Interviewer: The target is an SprT-like domain-containing protein: MRSQRTEASIQSMLECVFNKLKDWSVIWGYTLLPRTLNIEFIPAEDPDLGKCHFASNTVFLNASLLQSGKESLLLETLCHEAAHWMAFRRHGLGIESHGPEWEAYMRKAGFEPRAHYHDQ

The starting nanobody, numbered sequentially, is: QVQLQESGGGLVQPGGSLRLSCIASGRTASILVIGWFRQVPGKERTFVSGIFWKNGITYYVNSVKGRFTISRDRAKNTVYLQMNSLKPEDTAVYYCAALDRDDYKTYWGQGTQVTVSS

Modelled complex:
Amino acid sequence: MRSQRTEASIQSMLECVFNKLKDWSVIWGYTLLPRTLNIEFIPAEDPDLGKCHFASNTVFLNASLLQSGKESLLLETLCHEAAHWMAFRRHGLGIESHGPEWEAYMRKAGFEPRAHYHDQ
Amino acid sequence: QVQLQESGGGLVQPGGSLRLSCIASGRTASILVIGWFRQVPGKERTFVSGIFWKNGITYYVNSVKGRFTISRDRAKNTVYLQMNSLKPEDTAVYYCAALDRDDYKTYWGQGTQVTVSS
């Protein structure tokens, strides 16, 4: 009965996060992405679903996303913040944060560019 | 690689307590999350509890909330699971597991038996 899971494990969800970063690293043309970009978590009470801190090469994700049924939102939030990091690293901090550079990264990864999360 | 060694399992009566330990060694600097799974013979391993290594955020399955407490000592590279109010359904082999962000792998310990019998 290996196809039936009652509860998602944090490890399996995080393995999915890293597998997606690896996939996107190829699509985005920066194969060092999974080793360069740090992924950290912030408390579920934080009003933001995600944050990108450019100076430390870190994406912060809300710990509430590590729940069964939140996998798609987790990956979309990760993509949103990683796309910011990619756009700023490659094109500089003078670009518009939700501009065409960020939008291109989002679309290449298969997501519609949205400037705001569900719980913004 | 990360190597994990569990200890602290044993036989206890219902309502009793045990404290499991997991010592991490080897390439430990890139551990993102470490925690506990359990397995009853003939069934899949199931998640019990986890702790994010850097910031200490904790996670529990509903069936153990309020009874189990996960903690870590970063200086000793050790994670603990304090198990209180133990029930027969907590009987299992308990495995420590660590996710390494650098190689995308989860590393497993050898397991420690916890038996809760009335």

Designer: All structures and binding effects here are computed, not measured, and may be mistaken.

Interviewer: The first step makes R101→L/T106→Q in the binder's CDR3. What happens?

Designer: R101 grazes target F18, N38 and I39, while T106 hydrogen-bonds to target E15. The predicted effect is negative, so the starting design remains the incumbent. No reliable pose emerges; disturbing that hydrogen bond is one possible cause.

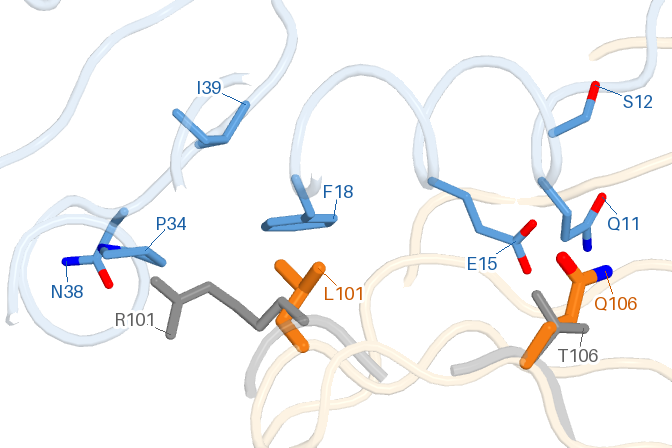
R101→L/T106→Q overlaid on the earlier pose near target E15, F18, N38 and I39, with old side chains gray, new ones orange and target residues blue. These views use one predicted model apiece and draw its polar contacts as dashes; the discussion ignores those that don't recur across predictions.

Interviewer: What about L32→F/T106→F?

Designer: L32, in CDR1, rests against target L14 and F18, and T106 bonds to target E15. The modelled interaction gets stronger, making this the incumbent. F32 reaches target F18, I39 and F41, while F106 lies along the target's helix at Q11, L14 and E15. The rings probably bury enough surface to outweigh the lost hydrogen bond, though neither can be credited alone.

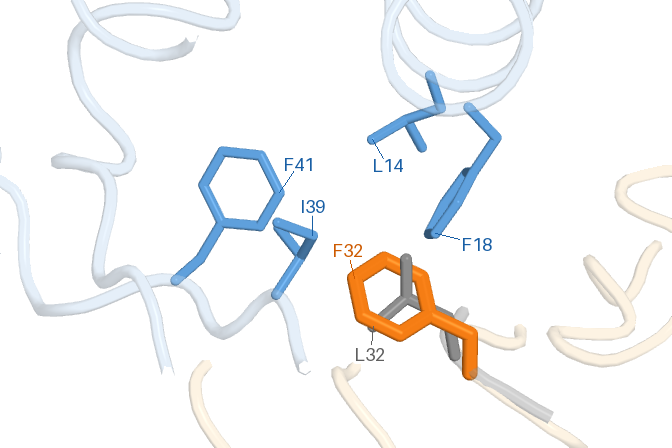
L32→F beside target L14, F18, I39 and F41.

Interviewer: And F32→H/F106→L?

Designer: These replace the rings on the target's F18/I39/F41 patch and its helix. The predicted effect is strongly negative. The binder has no dependable placement, perhaps because histidine is too polar for that patch and leucine covers less helix.

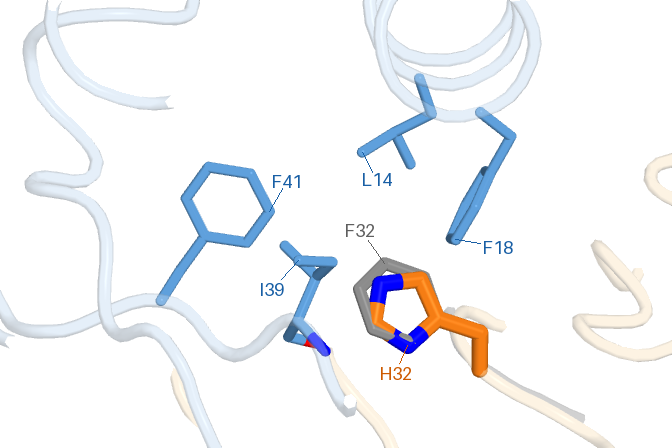
F32→H with target L14, F18, I39 and F41.

Interviewer: How does F52→L/K54→Y/Y59→I fare in CDR2?

Designer: F52 touches target F41 and L66, and K54 forms a salt bridge with target E40. Y59 contacts target I10 and L66, hydrogen-bonding to the latter's backbone. The modelled interaction gets much weaker, with no trustworthy pose. Losing two ring contacts, a charge pair and a hydrogen bond together may be too much.

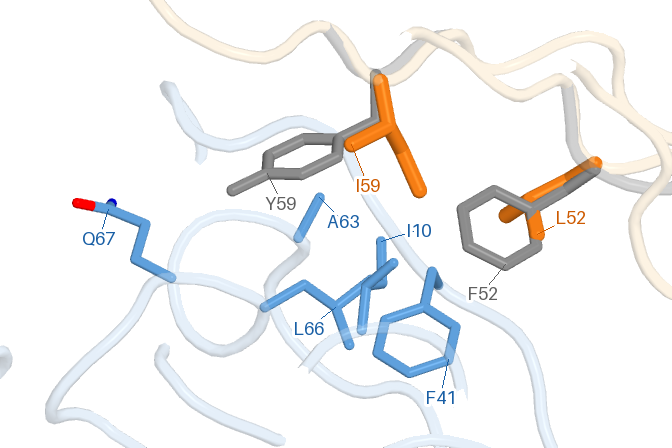
Y59→I and F52→L overlaid on the earlier pose near target I10, F41, A63 and L66.

Interviewer: What does K54→R/I57→V do?

Designer: K54 pairs with target E40, and I57 touches target P43. Here the predicted effect is positive, and both mutations join the incumbent. R54 keeps the salt bridge, while V57 meets target I42 as well as P43. The smaller valine may sit more snugly against the strand, although arginine could also contribute.

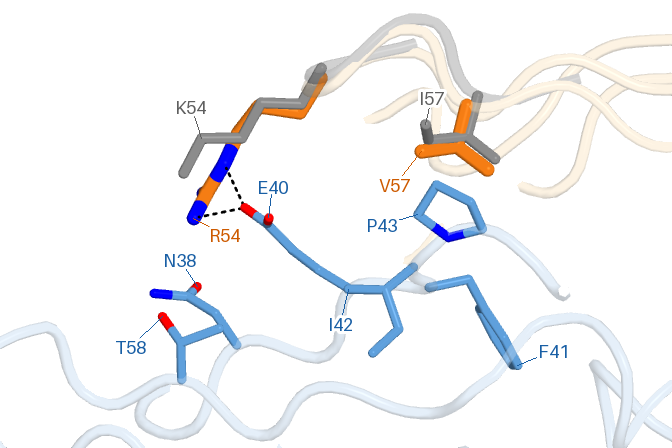
I57→V and K54→R near target E40, F41, I42 and P43.

Interviewer: And V33→T/D103→T/Y104→Q?

Designer: V33 only brushes target L14, D103 has no lasting contact, and Y104 leans on target F18. The modelled interaction becomes much stronger, giving a new incumbent. Q104 keeps the contact with target F18 and hydrogen-bonds to target K22, and binder F52 picks up target L14. The threonines add no contacts. The new bond is a plausible reason, but this step doesn't isolate it.

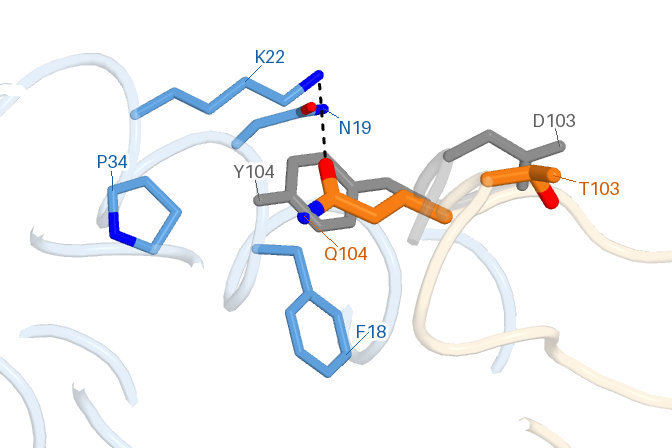
Y104→Q and D103→T with target F18, N19, K22 and P34.

Interviewer: What comes of A29→F/Q104→K/F106→Y?

Designer: A29 has no steady partner, Q104 engages target F18 and K22, and F106 covers target Q11 and E15. A large negative effect is predicted. F29 finds no partner and Y106 keeps the helix contacts, but K104 loses the bond to target K22, and binder F32 loses target I39. Two lysines placed close together may repel.

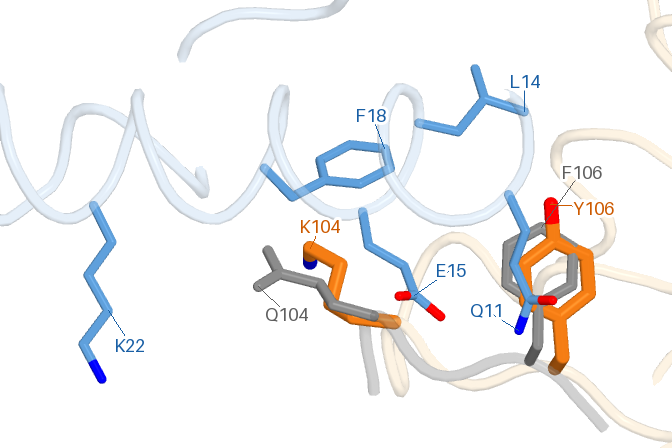
F106→Y and Q104→K beside target Q11, E15, F18 and K22.

Interviewer: Suppose the pair is A29→F/K105→R?

Designer: Neither original residue consistently touches the target. The modelled interaction is essentially unchanged, so the incumbent stays. The replacements make no steady contact either, which suggests the previous loss comes from position 104, 106 or both.

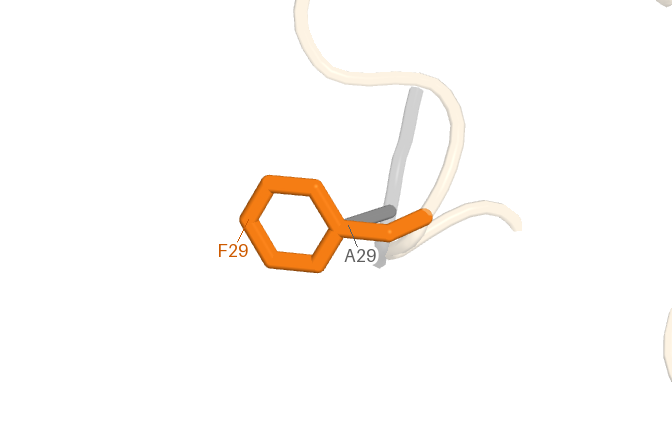
A29→F, with no target residue near enough to draw.

Interviewer: How about L99→I/F106→N?

Designer: L99 sits against target F18, and F106 against target Q11 and E15. The modelled interaction weakens sharply. I99 shifts to target Q11 and L14, while N106 hydrogen-bonds to target Q11 and E15. Those bonds, which compete with water, apparently cannot repay the lost ring and altered packing.

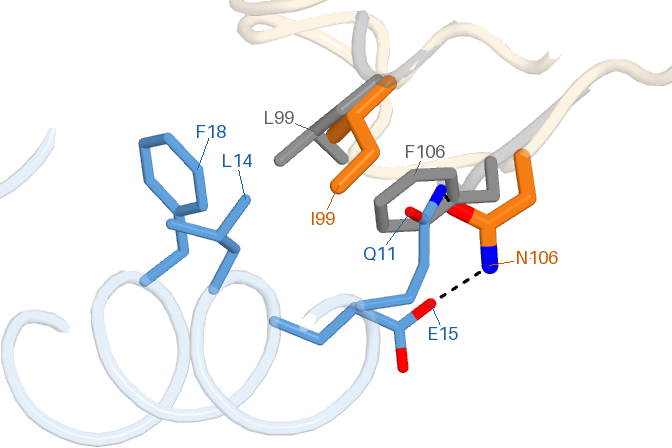
F106→N and L99→I against target Q11, L14, E15 and F18.

Interviewer: And F32→I/F106→V?

Designer: F32 spans target F18, I39 and F41, and F106 lies over target Q11 and E15. The predicted effect is heavily negative, and no convincing pose appears. Both replacements are hydrophobic, so size and flat shape probably matter at one or both sites.

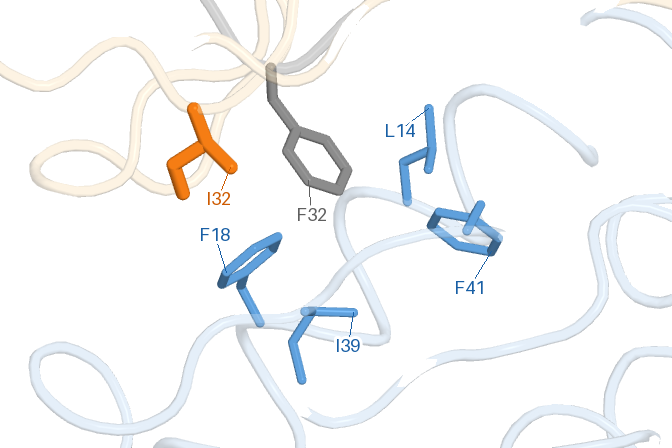
F32→I near target L14, F18, I39 and F41.

Interviewer: What follows from F32→L/T33→V/Y59→G?

Designer: F32 occupies that same patch, T33 skims target L14, and Y59 rests on target L66. The modelled interaction is far weaker, without a settled pose. The first two mutations restore starting residues, while glycine removes a whole side chain and may loosen the backbone. Any of them could contribute.

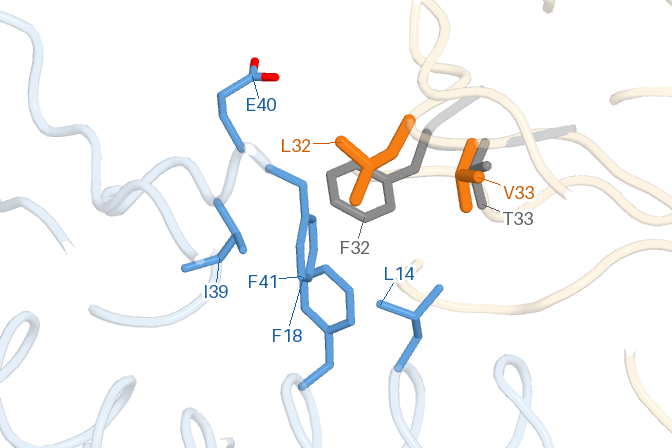
F32→L/T33→V with target L14, F18, I39 and F41.

Interviewer: Where does F52→I/Q104→Y lead?

Designer: F52 contacts target L14, F41 and L66, while Q104 touches target F18 and bonds to target K22. The predicted effect is negative and large. I52 retains only target F41, and Y104 touches target F18, N19 and K22 without the hydrogen bond. New contacts appear elsewhere but seemingly don't offset these losses.

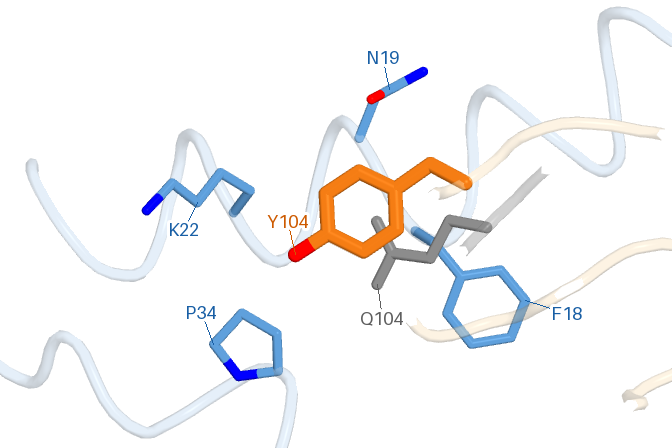
Q104→Y beside target F18, N19, K22 and P34.

Interviewer: What about F32→I/N55→R/F106→T?

Designer: N55 hydrogen-bonds to the backbone of target F41, while the two rings cover the target's hydrophobic patch and helix. The modelled interaction gets much weaker. With no reliable pose, the cause is uncertain, but both rings are gone again, so N55→R needn't be responsible.

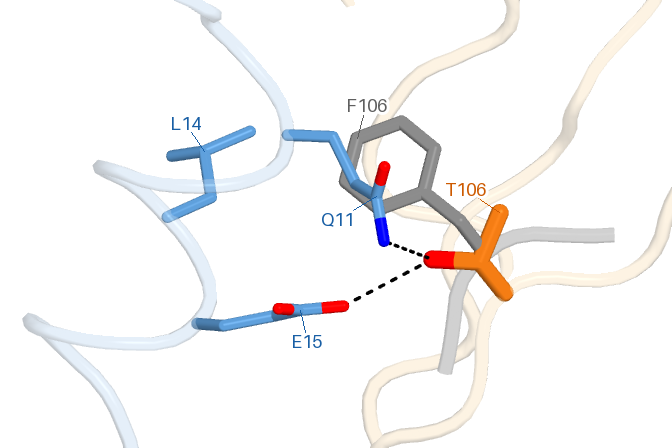
F106→T near target Q11, L14 and E15.

Interviewer: And F32→V/F52→M?

Designer: Both rings touch target F41, with F32 also on target F18 and I39, and F52 on target L14 and L66. The prediction is strongly negative. V32 reaches only target F18, and M52 meets target E40 and F41. Poorer coverage of the hydrophobic surface is the likely cost.

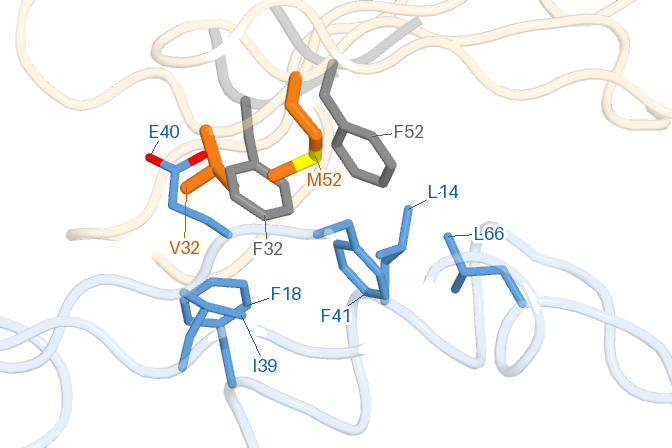
F52→M and F32→V among target L14, F18, I39, E40, F41 and L66.

Interviewer: How does F52→Y/N55→P turn out?

Designer: F52 nestles among target L14, F41 and L66, and N55 bonds to target F41's backbone. The modelled interaction weakens greatly, leaving no credible pose. Tyrosine may push a hydroxyl into a greasy site, and proline cannot donate a hydrogen bond and could distort the loop.

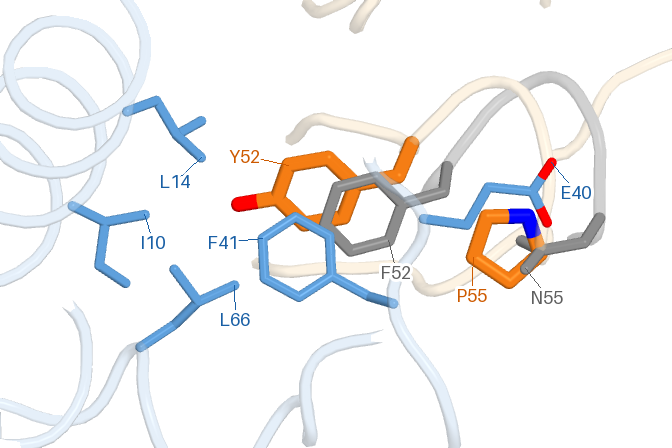
F52→Y/N55→P with target I10, L14, E40, F41 and L66.

Interviewer: What happens with F32→H/V57→I?

Designer: F32 contacts target F18, I39 and F41, and V57 contacts target I42 and P43. The predicted effect is strongly negative. H32 still touches both target phenylalanines and hydrogen-bonds to target I39's backbone, while I57 loses target I42. Burying a polar ring may cost more than that bond returns, though the isoleucine may share the blame.

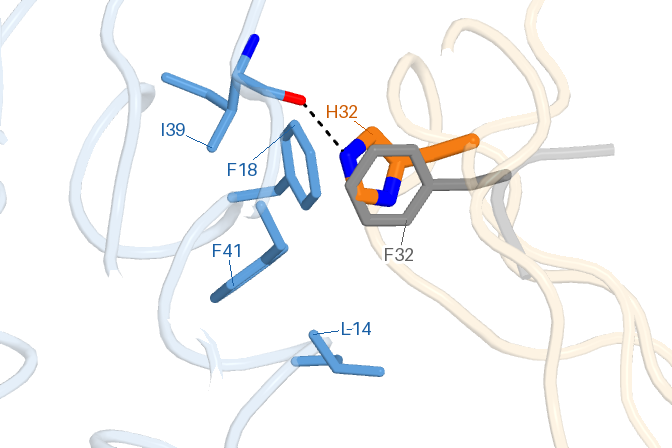
F32→H amid target L14, F18, I39 and F41.

Interviewer: Which design is best overall?

Designer: The incumbent carrying L32→F/V33→T/K54→R/I57→V/D103→T/Y104→Q/T106→F, whose modelled interaction is much stronger than the starting design's: QVQLQESGGGLVQPGGSLRLSCIASGRTASIFTIGWFRQVPGKERTFVSGIFWRNGVTYYVNSVKGRFTISRDRAKNTVYLQMNSLKPEDTAVYYCAALDRDTQKFYWGQGTQVTVSS

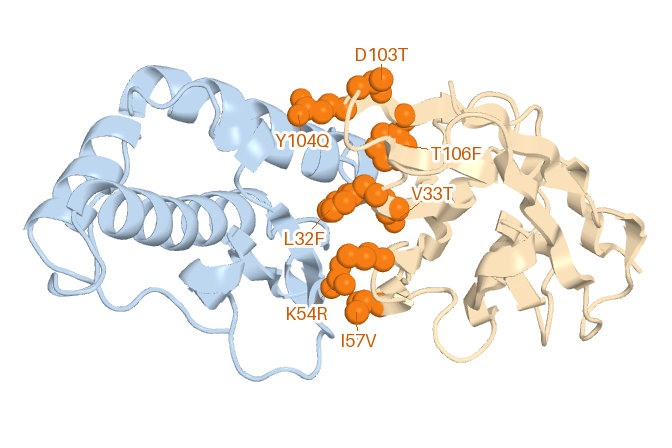
The final complex, with the target pale blue, the binder pale orange and side chains changed from the start as orange spheres.

Interviewer: What does this target want from a binder?

Designer: The predictions favor phenylalanines at binder positions 32 and 52, covering target L14, F18, I39, F41 and L66, and another at 106, across target Q11 and E15. Around them, they favor a positive charge at 54 for target E40, glutamine at 104 for target K22, and asparagine at 55 for target F41's backbone. Binder V57, Y59 and L99 add packing against target I42/P43, L66 and F18, respectively.

They disfavor smaller or more polar replacements for the three phenylalanines, even ones that add hydrogen bonds, and a lysine facing target K22. Since every step combines mutations, each single-position preference remains an inference.